The target is a response regulatory domain-containing protein from Acidobacteriota.

Target sequence: MESVRVLLVDDEAALLDLLKKYLERLGYEVDACAAPEDAVACFDADPKRYAVVLTDLTLPGMNGEQLLEHMMGRNPALRAIITSGYPYVPRSKNIVFLQKPFLPKMLAEAIGKVVKKPGA

Starting binder: GNEGLEELLRFLKRIFPPEEFKKYASRVVQAYLLYRDFADDGDAEEAFEELLVKLLKKAKMSDDQIEELIKMAPEDKFDDEDLERIVKEVLNN

In silico complex, binder last:
């Protein structure tokens, strides 16, 4: 089975590292970015490379919603997960919200559903 | 058991204003939930501890207080239901 690649964006270094380790244990390939500018660069190099983008909502400069708007403009089929410590209502059916703190199995389930049903 | 995480959260609640407490408590609990899956991984432990040190320095705690709190950091396994309760308490406060 081909590996699924995830773009992970979170400016909190501890969460970035721990989430990367967790996703890799689940069998995903992970590109991890602490800054939205780096995530944009990775994504724009190949907009179809990532099966899912997992991003924190609160990022310095460009927030996760703005980040996903950019990426979905380049790949309208992109599926994404936004995480936040605050309540959030997604504006797109392609975006799933996970409020922090979430149990790791909730992330595993959310990603599993997203990658099995790519954006229509 | 779960006393270490609850004591840490109670301490953070005392030293940070409510909005900052919610932000930082959410990050600490999230990091803890992930770190526990890698308890035998020194890099994961270091990541969790660095988060704690960063937050406690923002609160201007002394090096001695930080050292003692880090030693109390939770290493115990939790039942998911206890963690769900703690998460709801953090989000509701």
């Amino acid at each position: 089975m081909e590996s699924v690649r995830v773009l992970l964006v979170d400016d909190e270094a501890a969460l970035l590292d721990l989430l990367k380790k967790y996703l890799e244990r689940l069998g995903y390939e992970v590109d991890a970015c602490a800054a939205p500018e780096d995530a944009v660069a990775c994504f724009d190099a190949d907009p179809k490379r990532y099966a899912v983008v997992l991003t924190d909502l609160t990022l310095p400069g460009m927030n996760g919603e703005q980040l996903l708007e950019h990426m979905m403009g380049r790949n309208p089929a992109l599926r994404a997960i936004i995480t936040s410590g605050y309540p959030y209502v997604p504006r797109s059916k392609n975006i799933v919200f996970l409020q922090k703190p979430f149990l790791p199995k909730m992330l595993a389930e959310a990603i599993g559903k997203v990658v099995k049903k790519p954006g229509a | 058991g779960n006393e270490g995480l609850e004591e840490l959260l109670r301490f953070l609640k005392r030293i940070f204003p409510p909005e900052e407490f919610k932000k930082y408590a959410s990050r600490v609990v999230q990091a803890y939930l992930l770190y526990r899956d890698f308890a035998d991984d020194g890099d994961a432990e270091e990541a969790f501890e660095e988060l704690l040190v960063k937050l406690l320095k923002k609160a201007k705690m002394s090096d001695d207080q930080i050292e003692e709190l880090i030693k109390m950091a939770p290493e115990d396994k939790f039942d998911d239901e206890d963690l769900e309760r703690i998460v709801k308490e953090v989000l509701n406060n």

Every structure and binding outcome here is predicted by computer, and none is measured.

Trial 1 makes two replacements in the binder, Ala47Val and Glu84Thr. Ala47, in a loop, rests against the target's Ala14, while Glu84, in helix 5, grazes its Leu103. With both applied, predicted binding weakens. Val47 additionally reaches the target's Leu18, but Thr84 makes no lasting contact, and the binder's Asp41 loses its salt bridge to the target's Lys21. The extra packing may not repay these losses.

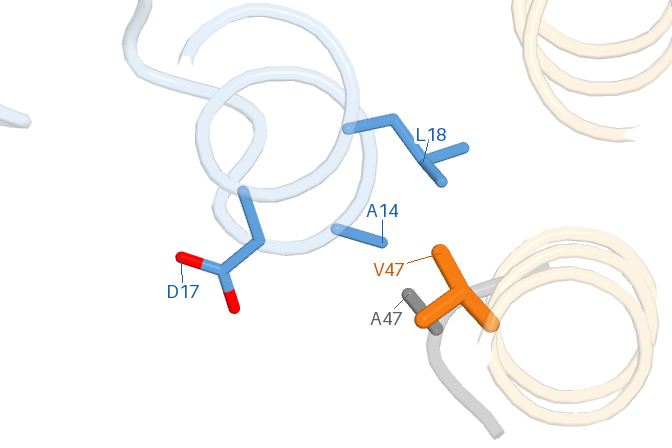
Ala47Val near the target's Ala14 and Leu18, with the old side chain gray, the new one orange and target residues blue. In every panel, a dashed line is a polar contact in that particular model; the text follows the consensus of the predictions, so the two can differ.

Trial 2 tries Ala44Leu and Lys54Arg. Loop residue Ala44 brushes the target's Leu18 and Lys21, and Lys54, in helix 3, forms a salt bridge with its Glu12. The predicted change in binding is a decrease. Leu44 finds no partner, and Arg54 keeps the positive charge but not the bridge, perhaps because its geometry fits less well.

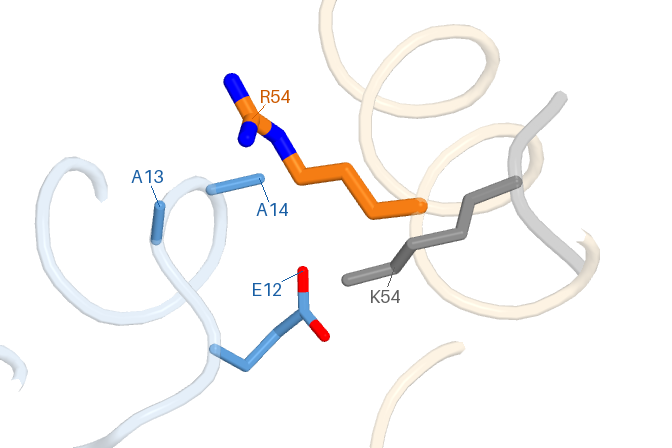
Lys54Arg near the target's Glu12 and Ala14.

Trial 3 pairs Gln30Leu with Ala44Lys, at the same lightly touching loop position. Gln30, in helix 2, lies against the target's Leu15, Lys100, Pro101 and Phe102 and hydrogen bonds to the Phe102 backbone. Versus the incumbent, the best design so far, the variant is predicted to bind far worse. No reliable pose emerges. Leucine cannot make that side-chain hydrogen bond, and Lys44 might repel the target's Lys21, but these causes cannot be separated.

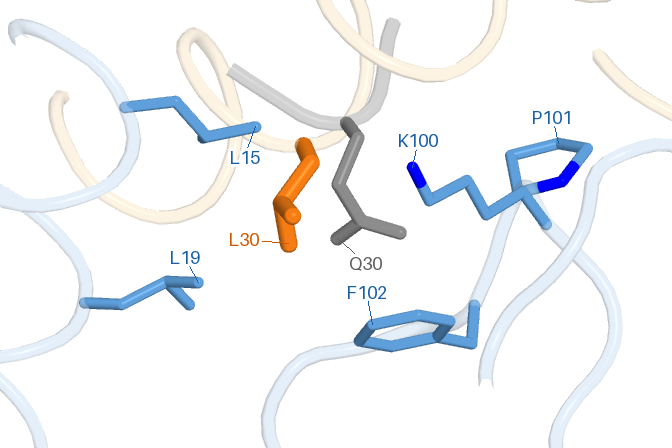
Gln30Leu beside the target's Leu15, Pro101 and Phe102.

Trial 4 introduces Phe38Glu and Asp80Met. Phe38, in helix 2, leans on the target's Lys21, Tyr22 and Arg25; Asp80, in helix 5, has no regular partner. The variant loses predicted affinity. Glu38 forms a salt bridge with Arg25 but leaves the other two residues, while Met80 meets the target's Leu103. Broad nonpolar coverage at position 38 may be worth more than an exposed charge pair.

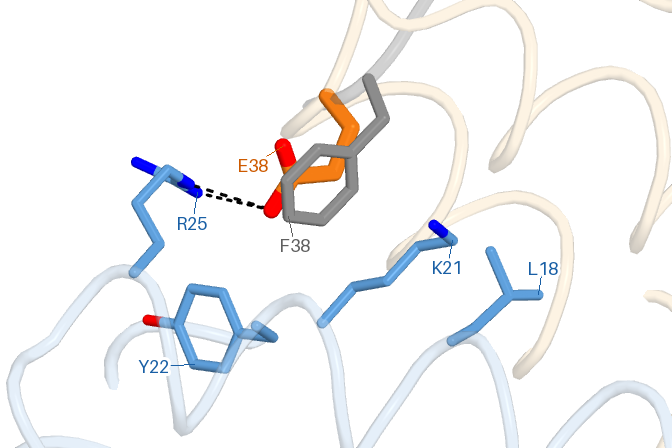
Phe38Glu beside the target's Lys21, Tyr22 and Arg25.

Trial 5 makes Ser26Ala and Leu34Gly, both in helix 2. Ser26 skims the target's Gly85, Lys100 and Pro101, whereas Leu34 nestles among its Leu18, Leu19, Tyr22 and Pro104. Predicted engagement fades sharply, and the binder cannot be placed with confidence. Glycine is the likelier cause, since it would empty a hydrophobic pocket and loosen the helix.

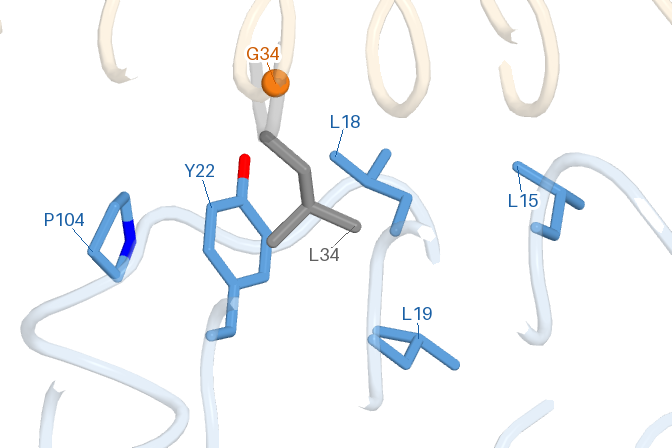
Leu34Gly among the target's Leu18, Leu19, Tyr22 and Pro104.

Trial 6 combines Ala47Ser and Leu91Arg. Ala47 touches the target's Ala14, and Leu91, in helix 5, lies on its Gln99 and Pro101. With these in place, the target is predicted to be engaged better, and the variant becomes the incumbent. Ser47 lets go of Ala14, while Arg91 hydrogen bonds to the backbone of Gln99 and Pro101. Arginine's long reach and hydrogen bond donors plausibly suit these exposed carbonyls. The binder's Asp37 also gains packing on the target's Tyr22 and a salt bridge to its Arg25, so the credit may be shared.

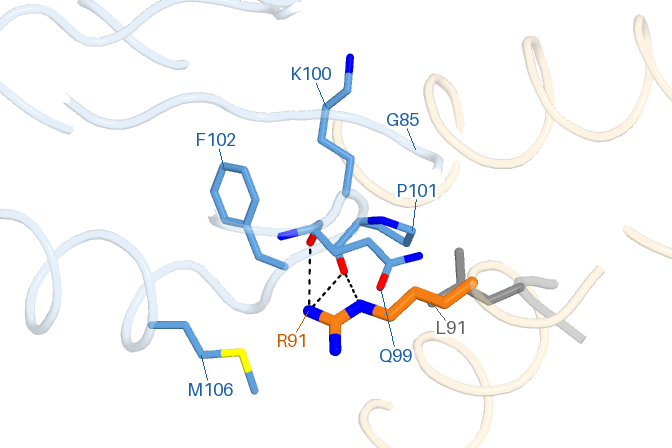
Leu91Arg beside the target's Gln99 and Pro101.

Trial 7 applies Lys22Ile, Ala31Met and Arg91Val. In helix 2, the binder's Lys22 hydrogen bonds to the target's Gly85 backbone and rests on its Tyr86, while Ala31 grazes its Leu15 and Leu18. Arg91 holds the backbone bonds just described. Contact with the target is predicted to weaken. Ile22 keeps only Tyr86, Met31 still touches only lightly, and Val91 loses contact. Giving up hydrogen bonds at two positions is a likely cause.

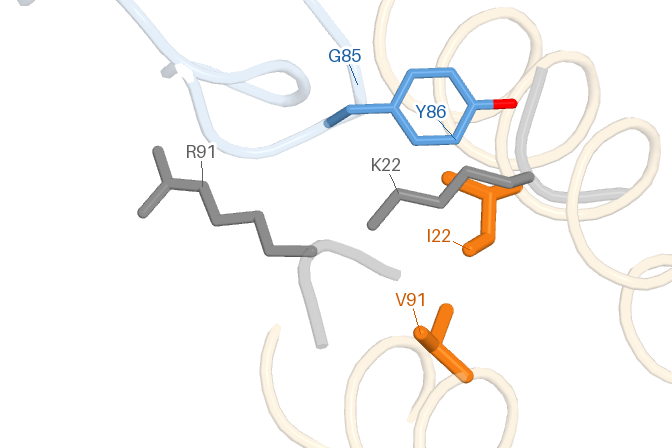
Arg91Val and Lys22Ile, with the old binder laid onto the new pose and the target's Gly85 and Tyr86 drawn.

Trial 8 tests Gln30Leu with Val87Tyr. Gln30 still bonds to the target's Phe102 backbone, and Val87, in helix 5, sits on its Pro101. The computed change in binding is a decrease. Leu30 preserves the packing without the hydrogen bond, Tyr87 extends to Phe102, and the binder's Arg91 loses its bond to the target's Gln99. Both Leu30 variants fare worse, suggesting that glutamine's amide matters, although leucine does not always abolish the pose.

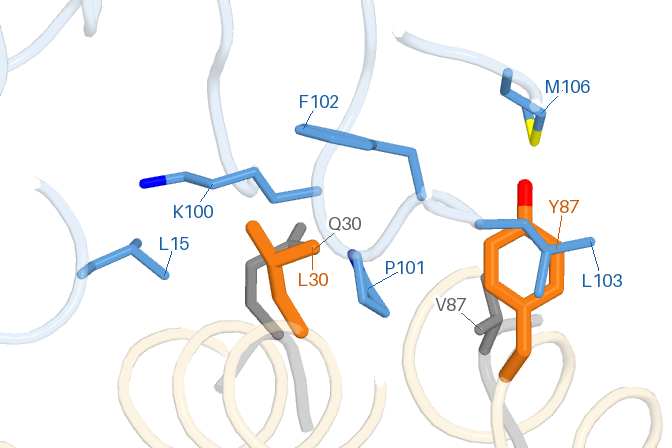
Gln30Leu and Val87Tyr around the target's Pro101 and Phe102.

Trial 9 brings Ser26Thr and Ala31Gly. Ser26 lightly touches the target's Lys100 and Pro101, and Ala31 its Leu15 and Leu18. The variant is predicted to bind better than the incumbent and takes its place. Thr26 settles against Lys100, and the binder's Leu55 gains the target's Leu15. Threonine's extra methyl group may fill a gap, while Gly31, still only grazing, may let the helices sit closer.

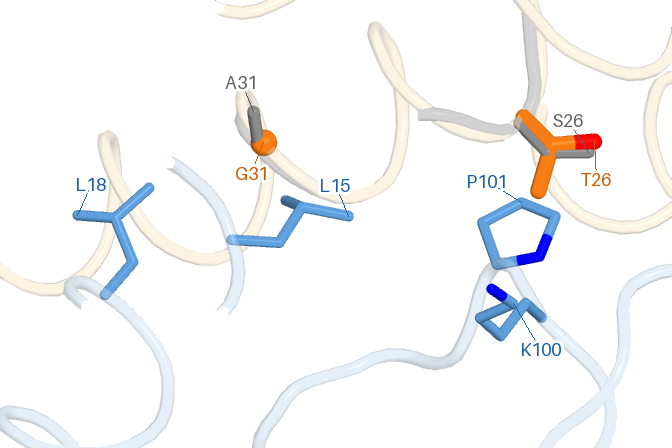
Ser26Thr and Ala31Gly with the target's Leu15, Leu18, Lys100 and Pro101.

Trial 10 makes Leu33Met, Phe38Met and Val87Ala. Leu33, in helix 2, covers the target's Leu103 and Pro104; Phe38 spans its Leu18, Lys21, Tyr22 and Arg25; Val87 sits on its Pro101. The variant gains predicted affinity and becomes the incumbent. Met33 adds Phe102, Met38 keeps all but Tyr22, and Ala87 retains Pro101. The binder's Asp80 and Leu83 now meet the target's Leu103, and Asp80 forms a salt bridge with its Lys105, though Arg91 loses its hydrogen bond to Gln99. Flexible methionines and a smaller residue 87 may together let helix 5 settle in.

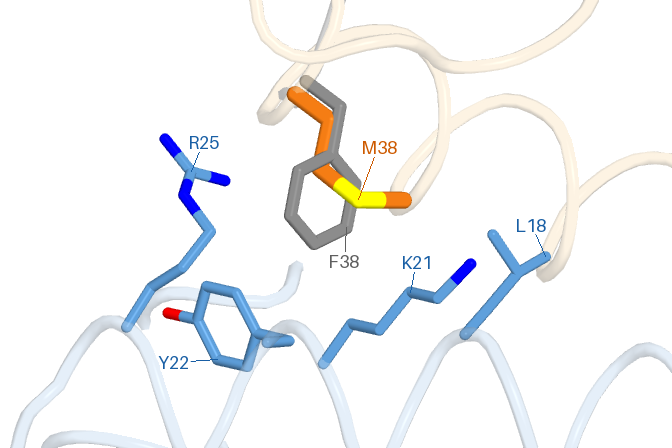
Phe38Met beside the target's Leu18, Lys21, Tyr22 and Arg25.

Trial 11 tries Asp43Gly and Asp64Ala. Loop residue Asp43 forms a salt bridge with the target's Arg25, while Asp64, in helix 4, makes no lasting contact. Predicted engagement remains about steady, so the incumbent stays. Neither new residue holds the target. The bridge may be dispensable because the binder's Asp37 and Asp41 also pair with Arg25.

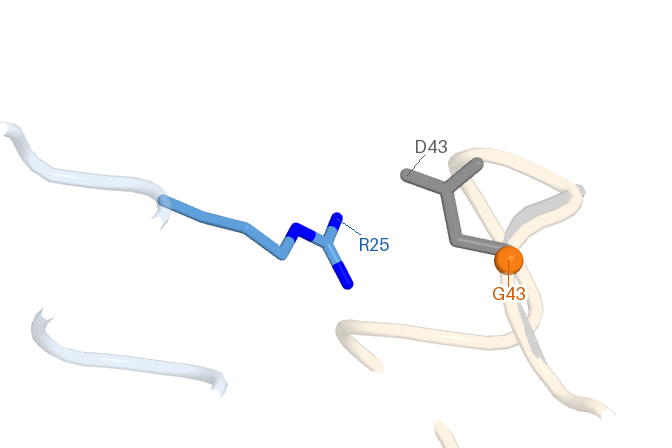
Asp43Gly near the target's Arg25.

Trial 12 introduces Tyr35Phe in helix 2 and Phe78Leu in a loop, where neither old residue has a regular target partner. The target is predicted to be engaged about as well as by the incumbent, which is kept. Both new side chains also stay clear of the interface, probably explaining the tolerance.

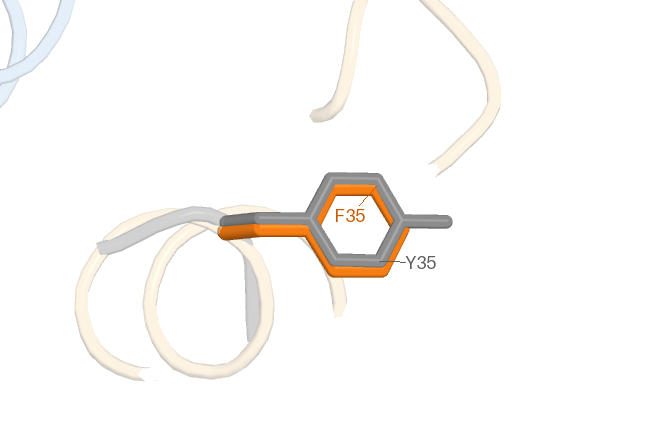
Tyr35Phe, with no target residue close enough to be drawn.

Trial 13 applies Val29Ile, Leu34Pro and Asp41Leu along helix 2. Val29 touches the target's Pro101, Leu34 fills the pocket by its Leu18 and Tyr22, and Asp41 pairs with its Arg25. Predicted binding weakens greatly, leaving no trustworthy pose. Proline would distort the helix and remove the leucine's packing. This echoes the Leu34Gly variant, although neither trial changes position 34 alone.

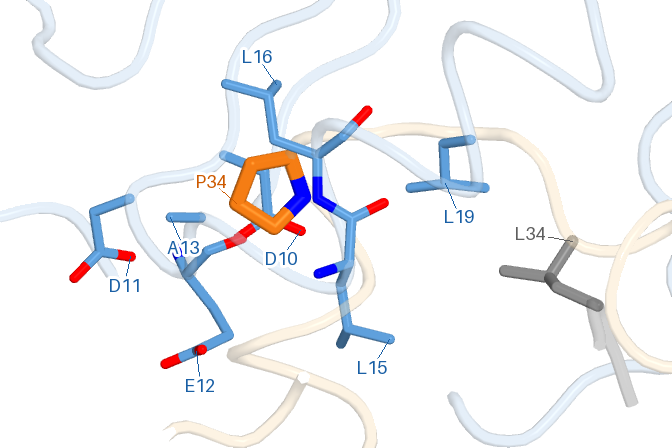
Leu34Pro, with the variant laid onto the earlier design's pose, near the target's Glu12, Leu15 and Leu19.

Trial 14 pairs Asp37Glu with Glu46Lys. Asp37, in helix 2, contacts the target's Tyr22 and Arg25, while loop residue Glu46 has no steady partner. The predicted change in binding is negligible, and the incumbent stays. Glu37 keeps Tyr22 and reaches the target's Pro104 but drops the Arg25 salt bridge, which the binder's Asp40 picks up. Lys46 remains unengaged. Gains and losses seem to cancel.

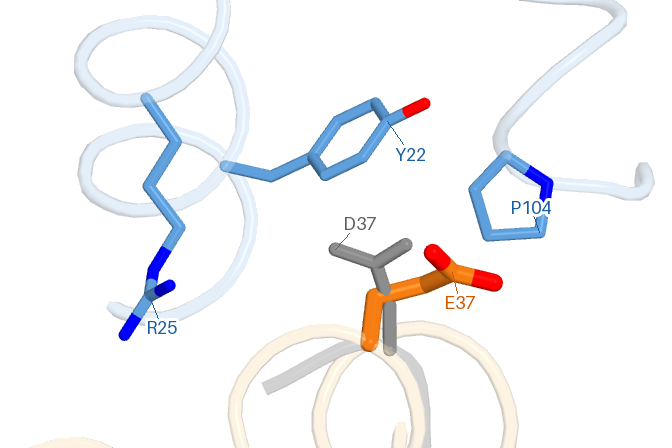
Asp37Glu beside the target's Tyr22, Arg25 and Pro104.

Trial 15 combines Leu55Met with Asp64Ala. Leu55, in helix 3, lies on the target's Ala14 and Leu15, and Asp64 is off the interface. The variant is predicted to bind about as well as the incumbent and is not adopted. Met55 only skims those residues and the target's Glu12, so snug packing here appears optional.

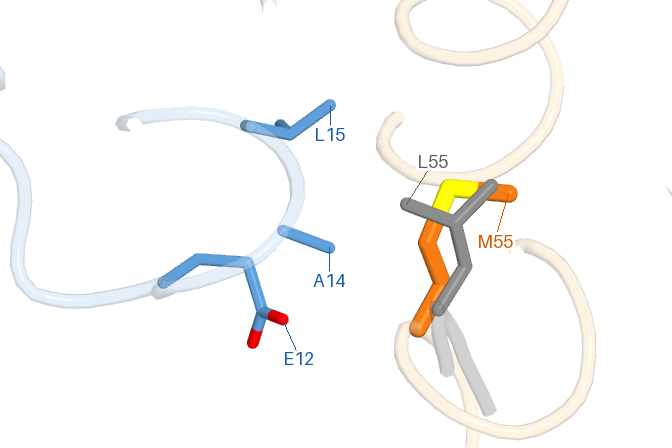
Leu55Met near the target's Glu12, Ala14 and Leu15.

Trial 16 makes Asp37Glu and Lys88Ala. Asp37 meets the target's Tyr22 and Arg25 as before, and Lys88, in helix 5, has no lasting contact. The variant roughly keeps its predicted affinity, leaving the incumbent in place. Glu37 again trades the salt bridge for the target's Pro104, and Ala88 stays uninvolved. Either acid seems to serve at position 37.

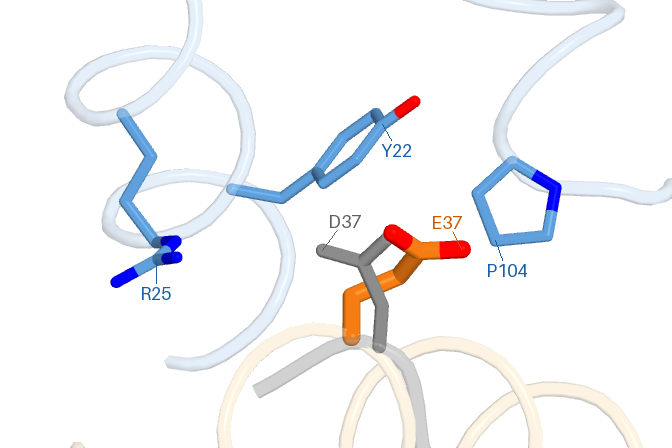
Asp37Glu with the target's Tyr22, Arg25 and Pro104.

Trial 17 tests Asp43Gly with Pro74Val. Asp43 pairs with the target's Arg25, while loop residue Pro74 makes no steady contact. Predicted engagement fades. Neither new residue holds the target. Since Asp43Gly is tolerated in trial 11, suspicion falls on Pro74Val. The contacts offer no explanation, but proline may stiffen the loop leading to helix 5.

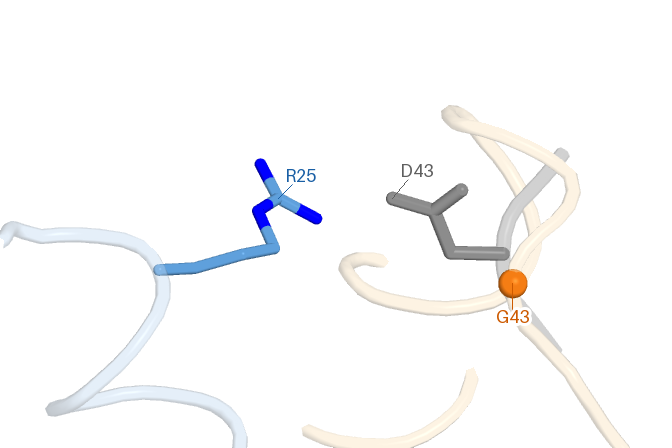
Asp43Gly beside the target's Arg25.

Trial 18 tries Val29Leu and Leu51Val. Val29 rests on the target's Pro101, and Leu51, in helix 3, on its Leu18. With both in place, the target is predicted to be engaged about equally well, and the incumbent stays. Leu29 keeps Pro101, while the shorter Val51 just brushes Leu18. Both sites appear to accept modest changes in nonpolar size.

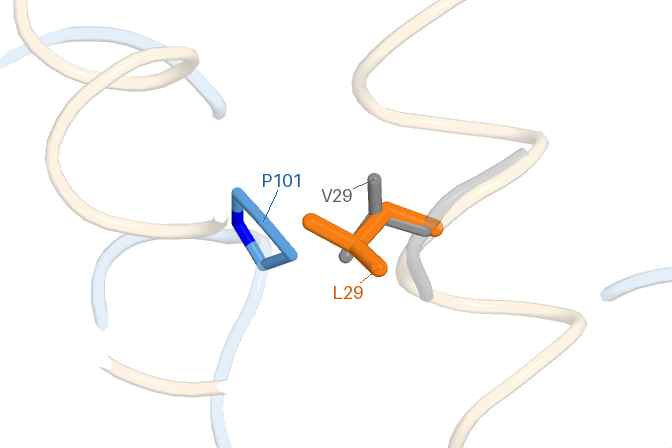
Val29Leu against the target's Pro101.

Trial 19 applies Asp41Gly and Glu45Asp. Asp41 forms a salt bridge with the target's Arg25, and loop residue Glu45 forms one with its Lys21. Predicted binding persists about unchanged, so the incumbent is kept. Asp45 preserves its bridge, while Gly41 merely grazes Arg25, where neighboring binder acids probably compensate.

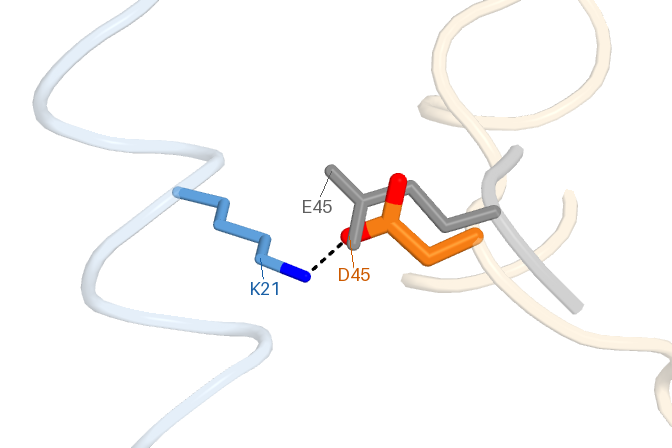
Glu45Asp beside the target's Lys21.

The best design overall comes from trial 10 and is predicted to bind far better than the starting binder, with a confidently modelled interface. It carries Ser26Thr, Ala31Gly, Leu33Met, Phe38Met, Ala47Ser, Val87Ala and Leu91Arg.

Final binder: GNEGLEELLRFLKRIFPPEEFKKYATRVVQGYMLYRDMADDGDAEESFEELLVKLLKKAKMSDDQIEELIKMAPEDKFDDEDLERIAKEVRNN

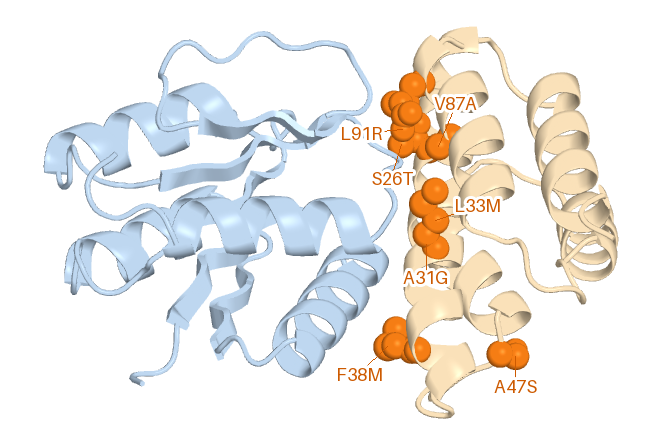
The whole final complex, with the target pale blue, the binder pale orange and the side chains that differ from the start as orange spheres.

The predictions favor a binder whose helix 2 covers the target's hydrophobic surface, from Leu15, Leu18, Leu19 and Tyr22 across to Pro101 through Pro104. On the binder, that means leucine at 34, flexible nonpolar side chains at 33 and 38, threonine at 26, and small residues at 31 and 87. Hydrogen bonds to the target's exposed backbone also appear valuable: Gln30 to Phe102, Arg91 to Pro101, and Lys22 to Gly85. Binder acids suit the target's Lys21 and Arg25, though single bridges to Arg25 seem expendable.

The predictions disfavor variants with glycine or proline at binder position 34, leucine at 30, glutamate at 38, bulky residues at 44, or valine in place of Pro74. Because every trial combines replacements, each of these preferences remains an inference.